# Fitting an antibody to an Xcc1710-like domain

How do you grip a surface where charged and greasy side chains sit side by side? Covering hydrocarbon is generally favorable, but covering a charge strips away its water, a cost that a well-placed partner has to repay. Our target, a bacterial Xcc1710-like domain-containing protein, poses this problem across a patch of strands, loops and helix.

The target sequence: MRFTLEGDANRYLITRYGPGWINVNEREFHQSLLVSPEKIIADWPPQSLADCTESHFAAIAVLEPEIVLLGTGTRQQFPHPRLLRPLISQGIGVETMDTAAACRTYNIVMLENRRVVAALMMIGA

Our starting antibody Fv: VH: QVQLQQSGPRLVRPSQTLSLTCAISGDSITNRNHVWSWIRQSPSRGLEWLGRTLYYASWLNDYAVSVKSRITVNPDTSRNQFTLQLNSVTPEDTALYYCARENVDPEENEGPPLDYWGQGTLVTVSS VL: QSALTQPASVSGSPGQSITISCTGTSSNLGKDSLVNWYQQHPDKAPKVLLYENSKRPSGVSSRFSGSKSGNTASLTISGLQAEDQADYHCSSDVYFLYWVFGGGTKLTVL

Co-folded model of the target and the binder:
Amino acid sequence: MRFTLEGDANRYLITRYGPGWINVNEREFHQSLLVSPEKIIADWPPQSLADCTESHFAAIAVLEPEIVLLGTGTRQQFPHPRLLRPLISQGIGVETMDTAAACRTYNIVMLENRRVVAALMMIGA
Amino acid sequence: QVQLQQSGPRLVRPSQTLSLTCAISGDSITNRNHVWSWIRQSPSRGLEWLGRTLYYASWLNDYAVSVKSRITVNPDTSRNQFTLQLNSVTPEDTALYYCARENVDPEENEGPPLDYWGQGTLVTVSS
Amino acid sequence: QSALTQPASVSGSPGQSITISCTGTSSNLGKDSLVNWYQQHPDKAPKVLLYENSKRPSGVSSRFSGSKSGNTASLTISGLQAEDQADYHCSSDVYFLYWVFGGGTKLTVL
């Protein structure tokens, strides 16, 4: 069953994106963020995969997702497996993709009522 | 040049399964910037999006609520094609069926989201 | 029953301008929704005319323009020509999840 936005008013949905910006429930963000159905964390520190540390991924685990969609910016990039240890050690699945794909996939997975977090780095300008 | 070629039977009896195929040339069904959709058109309902399949890491499907209990869209990567199956059809499923490509990469493939359409298949559901 | 409301028909004379409206709700034609317009001649598949509210694909005349304000999108055709006689459909891409369409508008060029 697909819910309308009116029926999903209490959940966060990615509504649009472009170079350097992402909208969540039509509110604009310009820096890397974590999005879950219940919460936005707008001050997620890494601006690129090269900036990531294990602690950045440990912060995601606090949200207790079953799956993380990692949006690595304009192009899909692959994190070193050690960076993902805080998620994998708790049985959390991680799917890596470009940020546009992560935004679209998050909306689909979220509406299927799965516990998902999108960890999103901006598409380059 | 991208081309979508449809095939399948034009007459289906009520309660049976409608099955159509869309073969893709000039593009790959696994292209992560493209999504593969089925749309139908009837005089009473106009254009109606039915569902789609897309590939990113794994196959994902998304279906219109009106048909979700009866529809399956199946990719076939070896033949570079995708199919529509609509179960338990009634005369209200009589329509002109189209497959179409959605362009979902605003950075690399500038252009409209439903940029290529198949030729259309008129399917009549009748005893 | 279309999710978006269009007039059933409009008409105009060669050289005139006409506007076709497309109205939805905040949930299916809102701020971040993207409206597309399709032209369909008899016995042919729809052809995209405008996308992302107002962008024209290569090869589409500048006589076609689009806008969106609130929950209403508009297609304007200036300098009407006989070949503009066709059906026109609006659609909305609702947050990358599904497409909704208007009921279509038949344009007659007199």

Every structure and binding effect you will meet here comes from computation rather than measurement. Binder residues carry the prefix HC for the heavy chain or LC for the light chain, and unprefixed residues belong to the target. Numbering is sequential along each chain. Each candidate is built on the running best and compared with it.

## 1. HC Y56->I

Note that HC Y56->I leaves predicted affinity about as it is. This CDR-H2 tyrosine rests against target M97 and A101, and isoleucine does too, although LC Y95 loses touch with L5 elsewhere. The patch apparently does not require an aromatic ring. We keep the starting design.

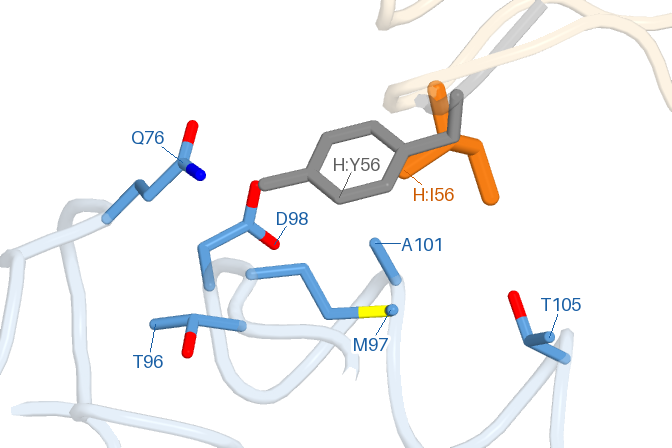
HC Y56->I, with the old side chain in gray, the new one in orange, and target residues including M97 and A101 in blue. In every panel, a dashed line is a polar contact in that particular model; some don't hold up in repeat predictions, and the text doesn't count them.

## 2. HC V104->E and LC Y95->H

Once HC V104->E and LC Y95->H are made, the binder is predicted to bind more loosely. In CDR-H3, glutamate keeps valine's contacts with target R104 and adds a salt bridge. In CDR-L3, histidine trades L5 for F3 and lacks tyrosine's hydrogen bond to E26, while LC K31 and LC D32 lose backbone hydrogen bonds there too. The losses around E26 may outweigh the new bridge, but we cannot separate the swaps. Neither stays.

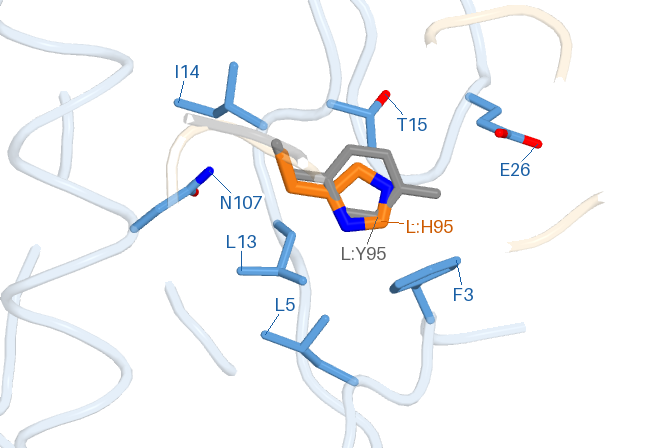
LC Y95->H among target F3, L5, T15, E26 and N107.

## 3. HC L60->I and HC E107->A

Here we examine HC L60->I with HC E107->A, and modelled binding is essentially unaffected. In CDR-H2, leucine only grazes T105, whereas isoleucine settles against I108. In CDR-H3, alanine gives up glutamate's faint contact with P19. These look like marginal changes, and the running best stands.

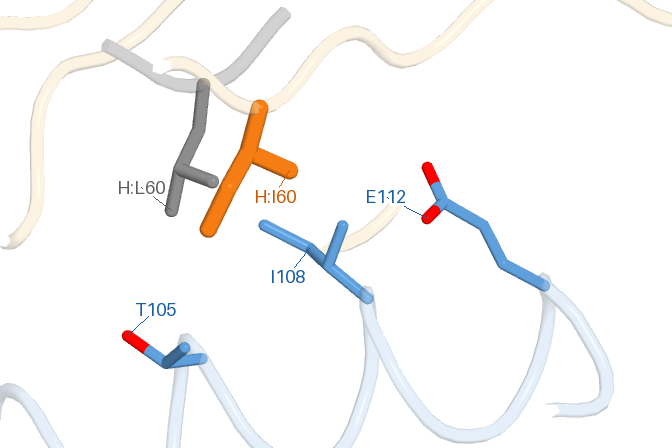
HC L60->I near target T105, I108 and E112.

## 4. HC E107->L and HC P113->L

With HC E107->L and HC P113->L, computed affinity increases relative to the running best. Both sit in CDR-H3. Where glutamate brushed P19, HC L107 now leans on T74, and HC E110 gains a salt bridge to R16. HC position 113 makes no lasting contact as proline or leucine. Added nonpolar contact could help, as could freeing the backbone from proline's ring. We carry both swaps forward.

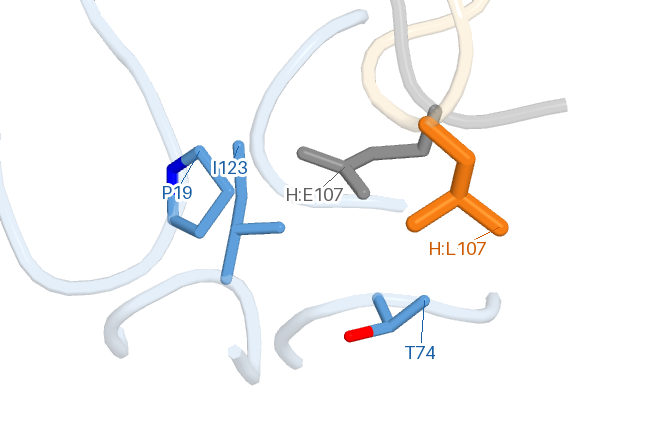
HC E107->L with target P19, T74 and I123.

## 5. HC Y56->R

We can class HC Y56->R as roughly affinity-preserving in the prediction. In the running best, tyrosine covers M97 and A101 and hydrogen-bonds to the D98 backbone. Arginine instead touches and hydrogen-bonds to T105, bringing its positive charge near target R104. The pose shifts, and HC E110 loses its bridge to R16. Gains may be offsetting losses, and tyrosine stays.

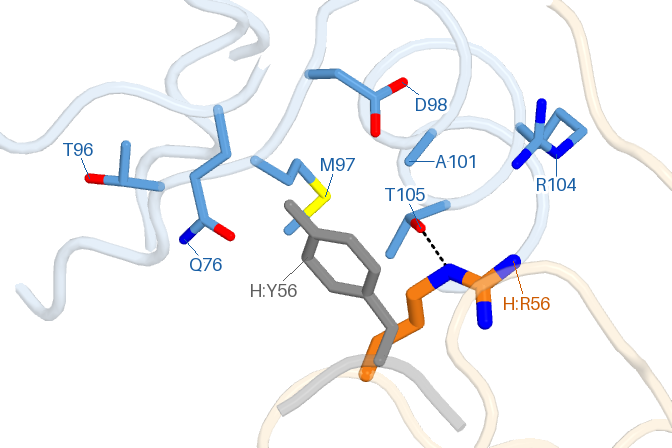
HC Y56->R beside target M97, D98, A101, R104 and T105.

## 6. HC V104->F

The swap HC V104->F weakens predicted affinity. Phenylalanine still lies against target R104 and also reaches Y17, but the backbone hydrogen bond to R104 disappears, as does the bridge from HC E110 to R16. The ring plausibly takes up enough room to disturb CDR-H3, so we keep valine.

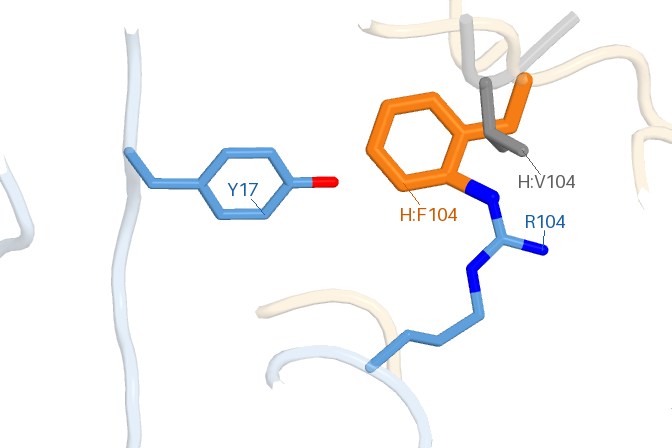
HC V104->F next to target Y17 and R104.

## 7. HC N109->V

Once HC N109->V is in place, the binder is expected to hold the target more tightly. Neither side chain engages the target steadily from this CDR-H3 position, although LC F96 picks up contact with T15. The contacts offer little explanation, and the effect may be indirect, through loop shape. This candidate becomes the running best.

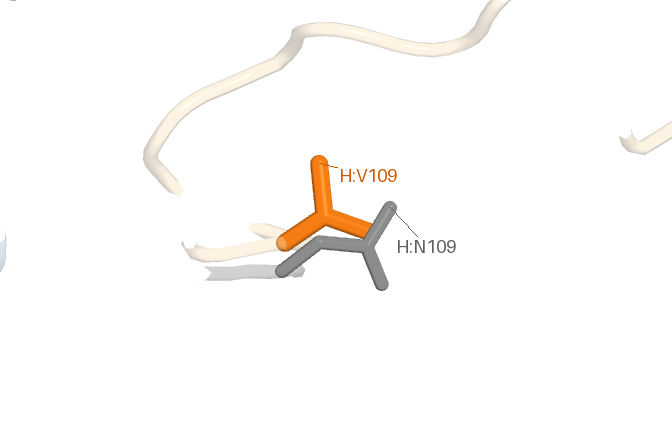
HC N109->V, with no target residue near enough to draw.

## 8. LC D93->Y and LC Y95->V

Now consider LC D93->Y with LC Y95->V: predicted binding is greatly diminished. Beforehand, LC D93 forms a salt bridge with R16, while LC Y95 lies across F3, L13 and T15 and makes a backbone hydrogen bond to N107. Afterward, the antibody cannot be placed reliably, so we have no new contacts to read. Losing a charge pair and a broad aromatic surface together may undermine CDR-L3. We discard both swaps.

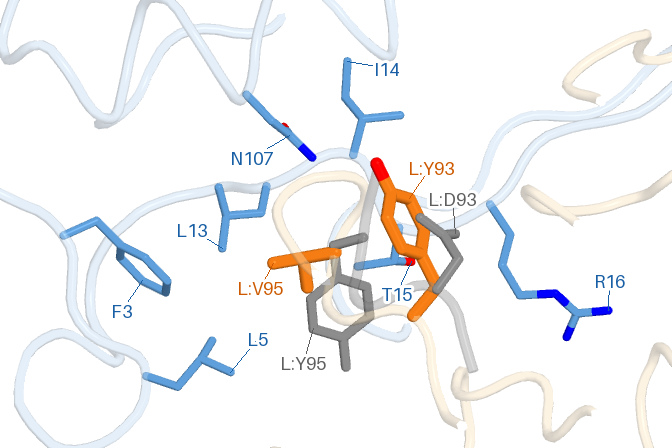
LC D93->Y and LC Y95->V with target F3, L13, T15, R16 and N107.

## 9. HC V104->A and LC F96->E

With HC V104->A and LC F96->E, computed affinity falls far below the running best. Valine's packing against target R104 dwindles to glancing contact with R104 and Y17. LC F96 spans I14, T15, R16, Y17 and R104, but glutamate retains only Y17 and R104, adding a hydrogen bond and a salt bridge, respectively.

Elsewhere, HC L107 leaves T74, HC R32 pairs with D98, HC Y56 meets R104, and HC R52 brings a like charge near that arginine. The new polar contacts apparently cannot repay the lost packing, and we keep neither swap.

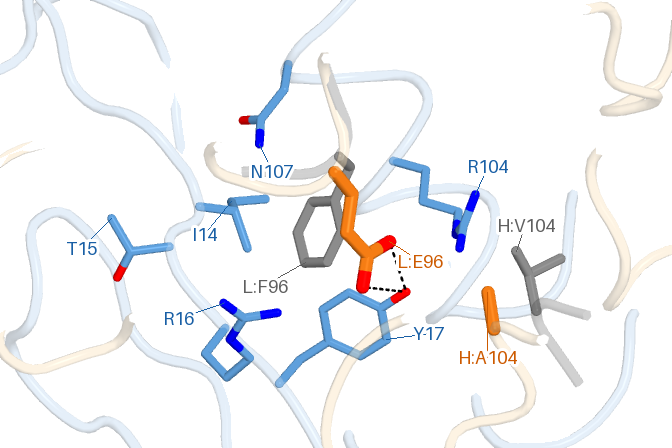
LC F96->E and HC V104->A among target I14, T15, R16, Y17 and R104.

## 10. HC V35->D and HC V104->T

The pair HC V35->D and HC V104->T is predicted to be strongly affinity-enhancing. Threonine has nearly valine's shape, so it preserves the packing against target R104 while adding a hydrogen bond. HC position 35, in CDR-H1, has no persistent target contact before or after, and framework residue HC D62 newly meets I108. Threonine offers the more visible explanation, but no candidate isolates it. Both swaps join the running best.

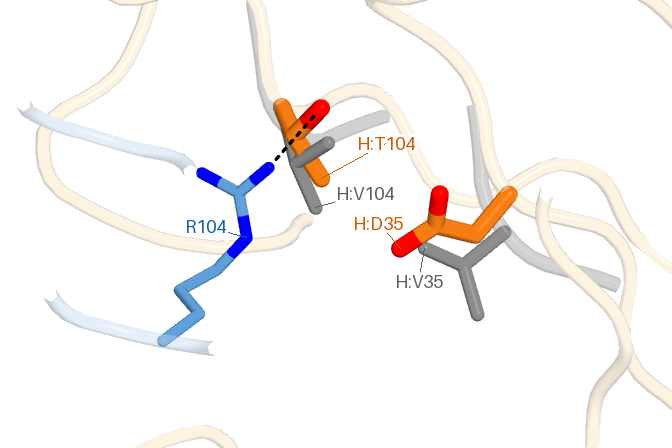
HC V104->T and HC V35->D, shown with target R104.

## 11. HC R32->A and HC E110->Y

Together, HC R32->A and HC E110->Y leave predicted affinity about where it was. Alanine removes a CDR-H1 hydrogen bond to Q76. In CDR-H3, tyrosine keeps glutamate's backbone hydrogen bond to R16 and contact with G18, and extends to P19. The effects may be small or may cancel. The running best is unchanged.

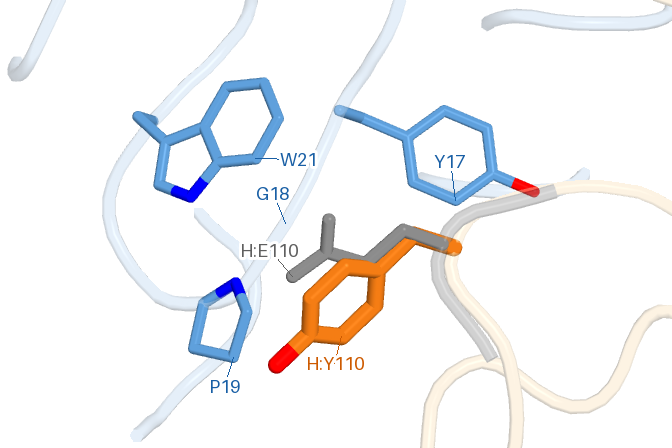
HC E110->Y near target Y17, G18, P19 and W21.

## 12. HC A57->Q and LC Y98->V

Once we make HC A57->Q and LC Y98->V, the modelled grip loosens. HC position 57, in CDR-H2, only skims E95 either way. In CDR-L3, valine loses tyrosine's light touch on F3, and elsewhere HC D62 parts from I108. Such modest changes explain little, though the tyrosine might support neighboring loops. We set this candidate aside.

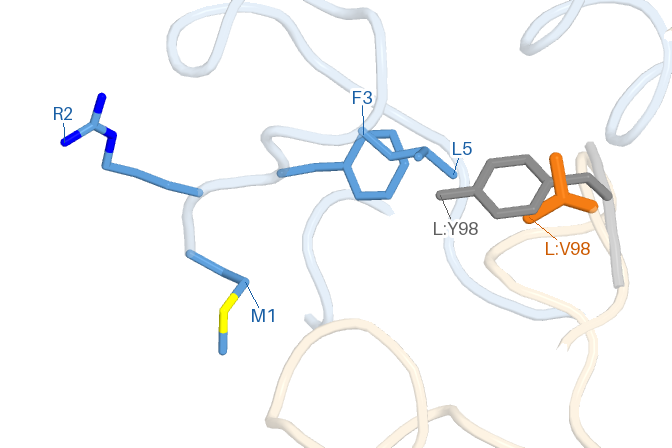
LC Y98->V with target M1, R2, F3 and L5.

## 13. HC G111->S and LC D32->N

Here we examine HC G111->S with LC D32->N, and expected binding is diminished. In CDR-L1, asparagine removes a negative charge near E26, which sounds helpful. Yet although it still bonds to N23, it loses aspartate's hydrogen bond to T15, backbone bond to R16, and packing against N23 and E26. LC K31 switches its hydrogen bonding from E26 to R16.

In CDR-H3, serine loses glycine's faint contacts with R16 and Y17, HC E110 lets go of R16 and G18, and HC P112 meets R104. Either swap could be unsettling this network, and neither stays.

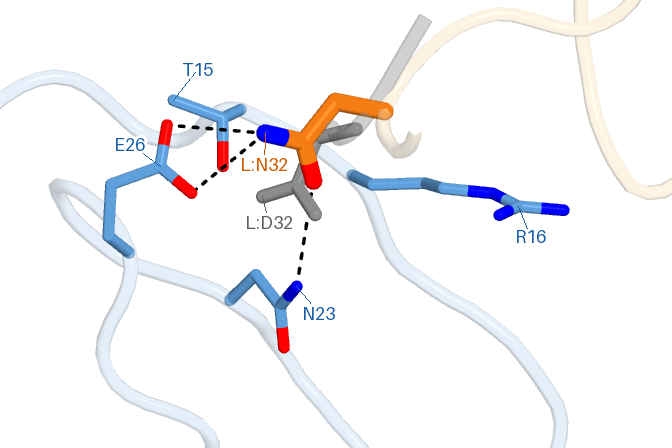
LC D32->N among target T15, R16, N23 and E26.

## 14. LC L34->I and LC Y98->E

With LC L34->I and LC Y98->E, predicted affinity decreases relative to the running best. In CDR-L1, isoleucine rests on R16 as leucine did. Glutamate exchanges tyrosine's brush with F3 for contact with M1. LC L97 gains F3 and HC P112 gains R104, but HC E110 loses its backbone hydrogen bond to R16. That bond, or the missing ring, may matter more than the added packing. We retain the running best.

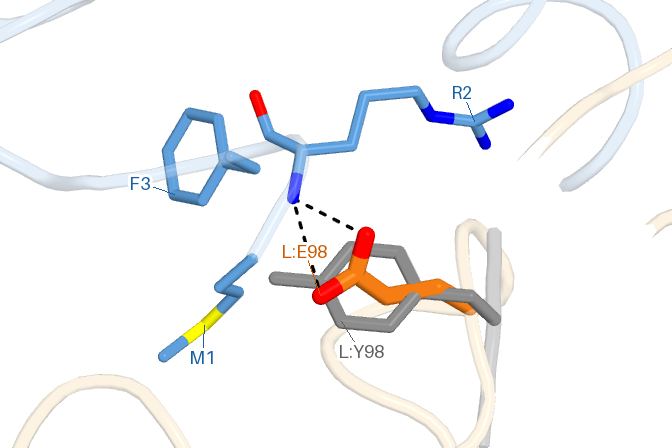
LC Y98->E beside target M1, R2 and F3.

## What this target wants

The overall best is candidate 10, predicted to bind far better than the start. It carries HC V35->D, HC V104->T, HC E107->L, HC N109->V and HC P113->L.

Its sequence: VH: QVQLQQSGPRLVRPSQTLSLTCAISGDSITNRNHDWSWIRQSPSRGLEWLGRTLYYASWLNDYAVSVKSRITVNPDTSRNQFTLQLNSVTPEDTALYYCARENTDPLEVEGPLLDYWGQGTLVTVSS VL: QSALTQPASVSGSPGQSITISCTGTSSNLGKDSLVNWYQQHPDKAPKVLLYENSKRPSGVSSRFSGSKSGNTASLTISGLQAEDQADYHCSSDVYFLYWVFGGGTKLTVL

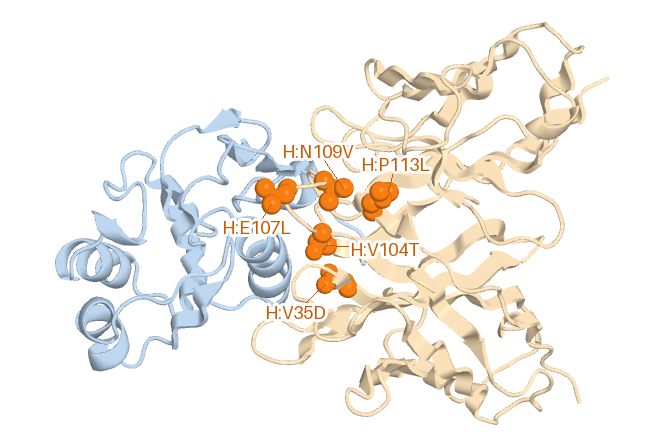
The final complex, with the target in pale blue, the binder in pale orange, and side chains that differ from the start as orange spheres.

In the light chain, the predictions favor aromatic rings at LC Y95 and LC F96, spread over F3 and the stretch from L13 to Y17, with nonpolar LC L97 against the helix at N107, I108 and L111. They also favor keeping the short acids: LC D32 bonding to T15 and N23, and LC D93 paired with R16.

In the heavy chain, they favor a compact, branched hydrogen-bonding residue, HC T104, against target R104, and nonpolar HC L107 against T74. HC D35, HC V109 and HC L113 accompany these without steady target contacts, while HC position 56 tolerates quite different side chains. Most of these preferences come from paired swaps, so individual credit is uncertain.

The predictions argue against a bulky ring at HC position 104, against stripping the aromatics from CDR-L3, even peripheral LC Y98, and against buying a salt bridge to R104 at the price of existing packing and hydrogen bonds.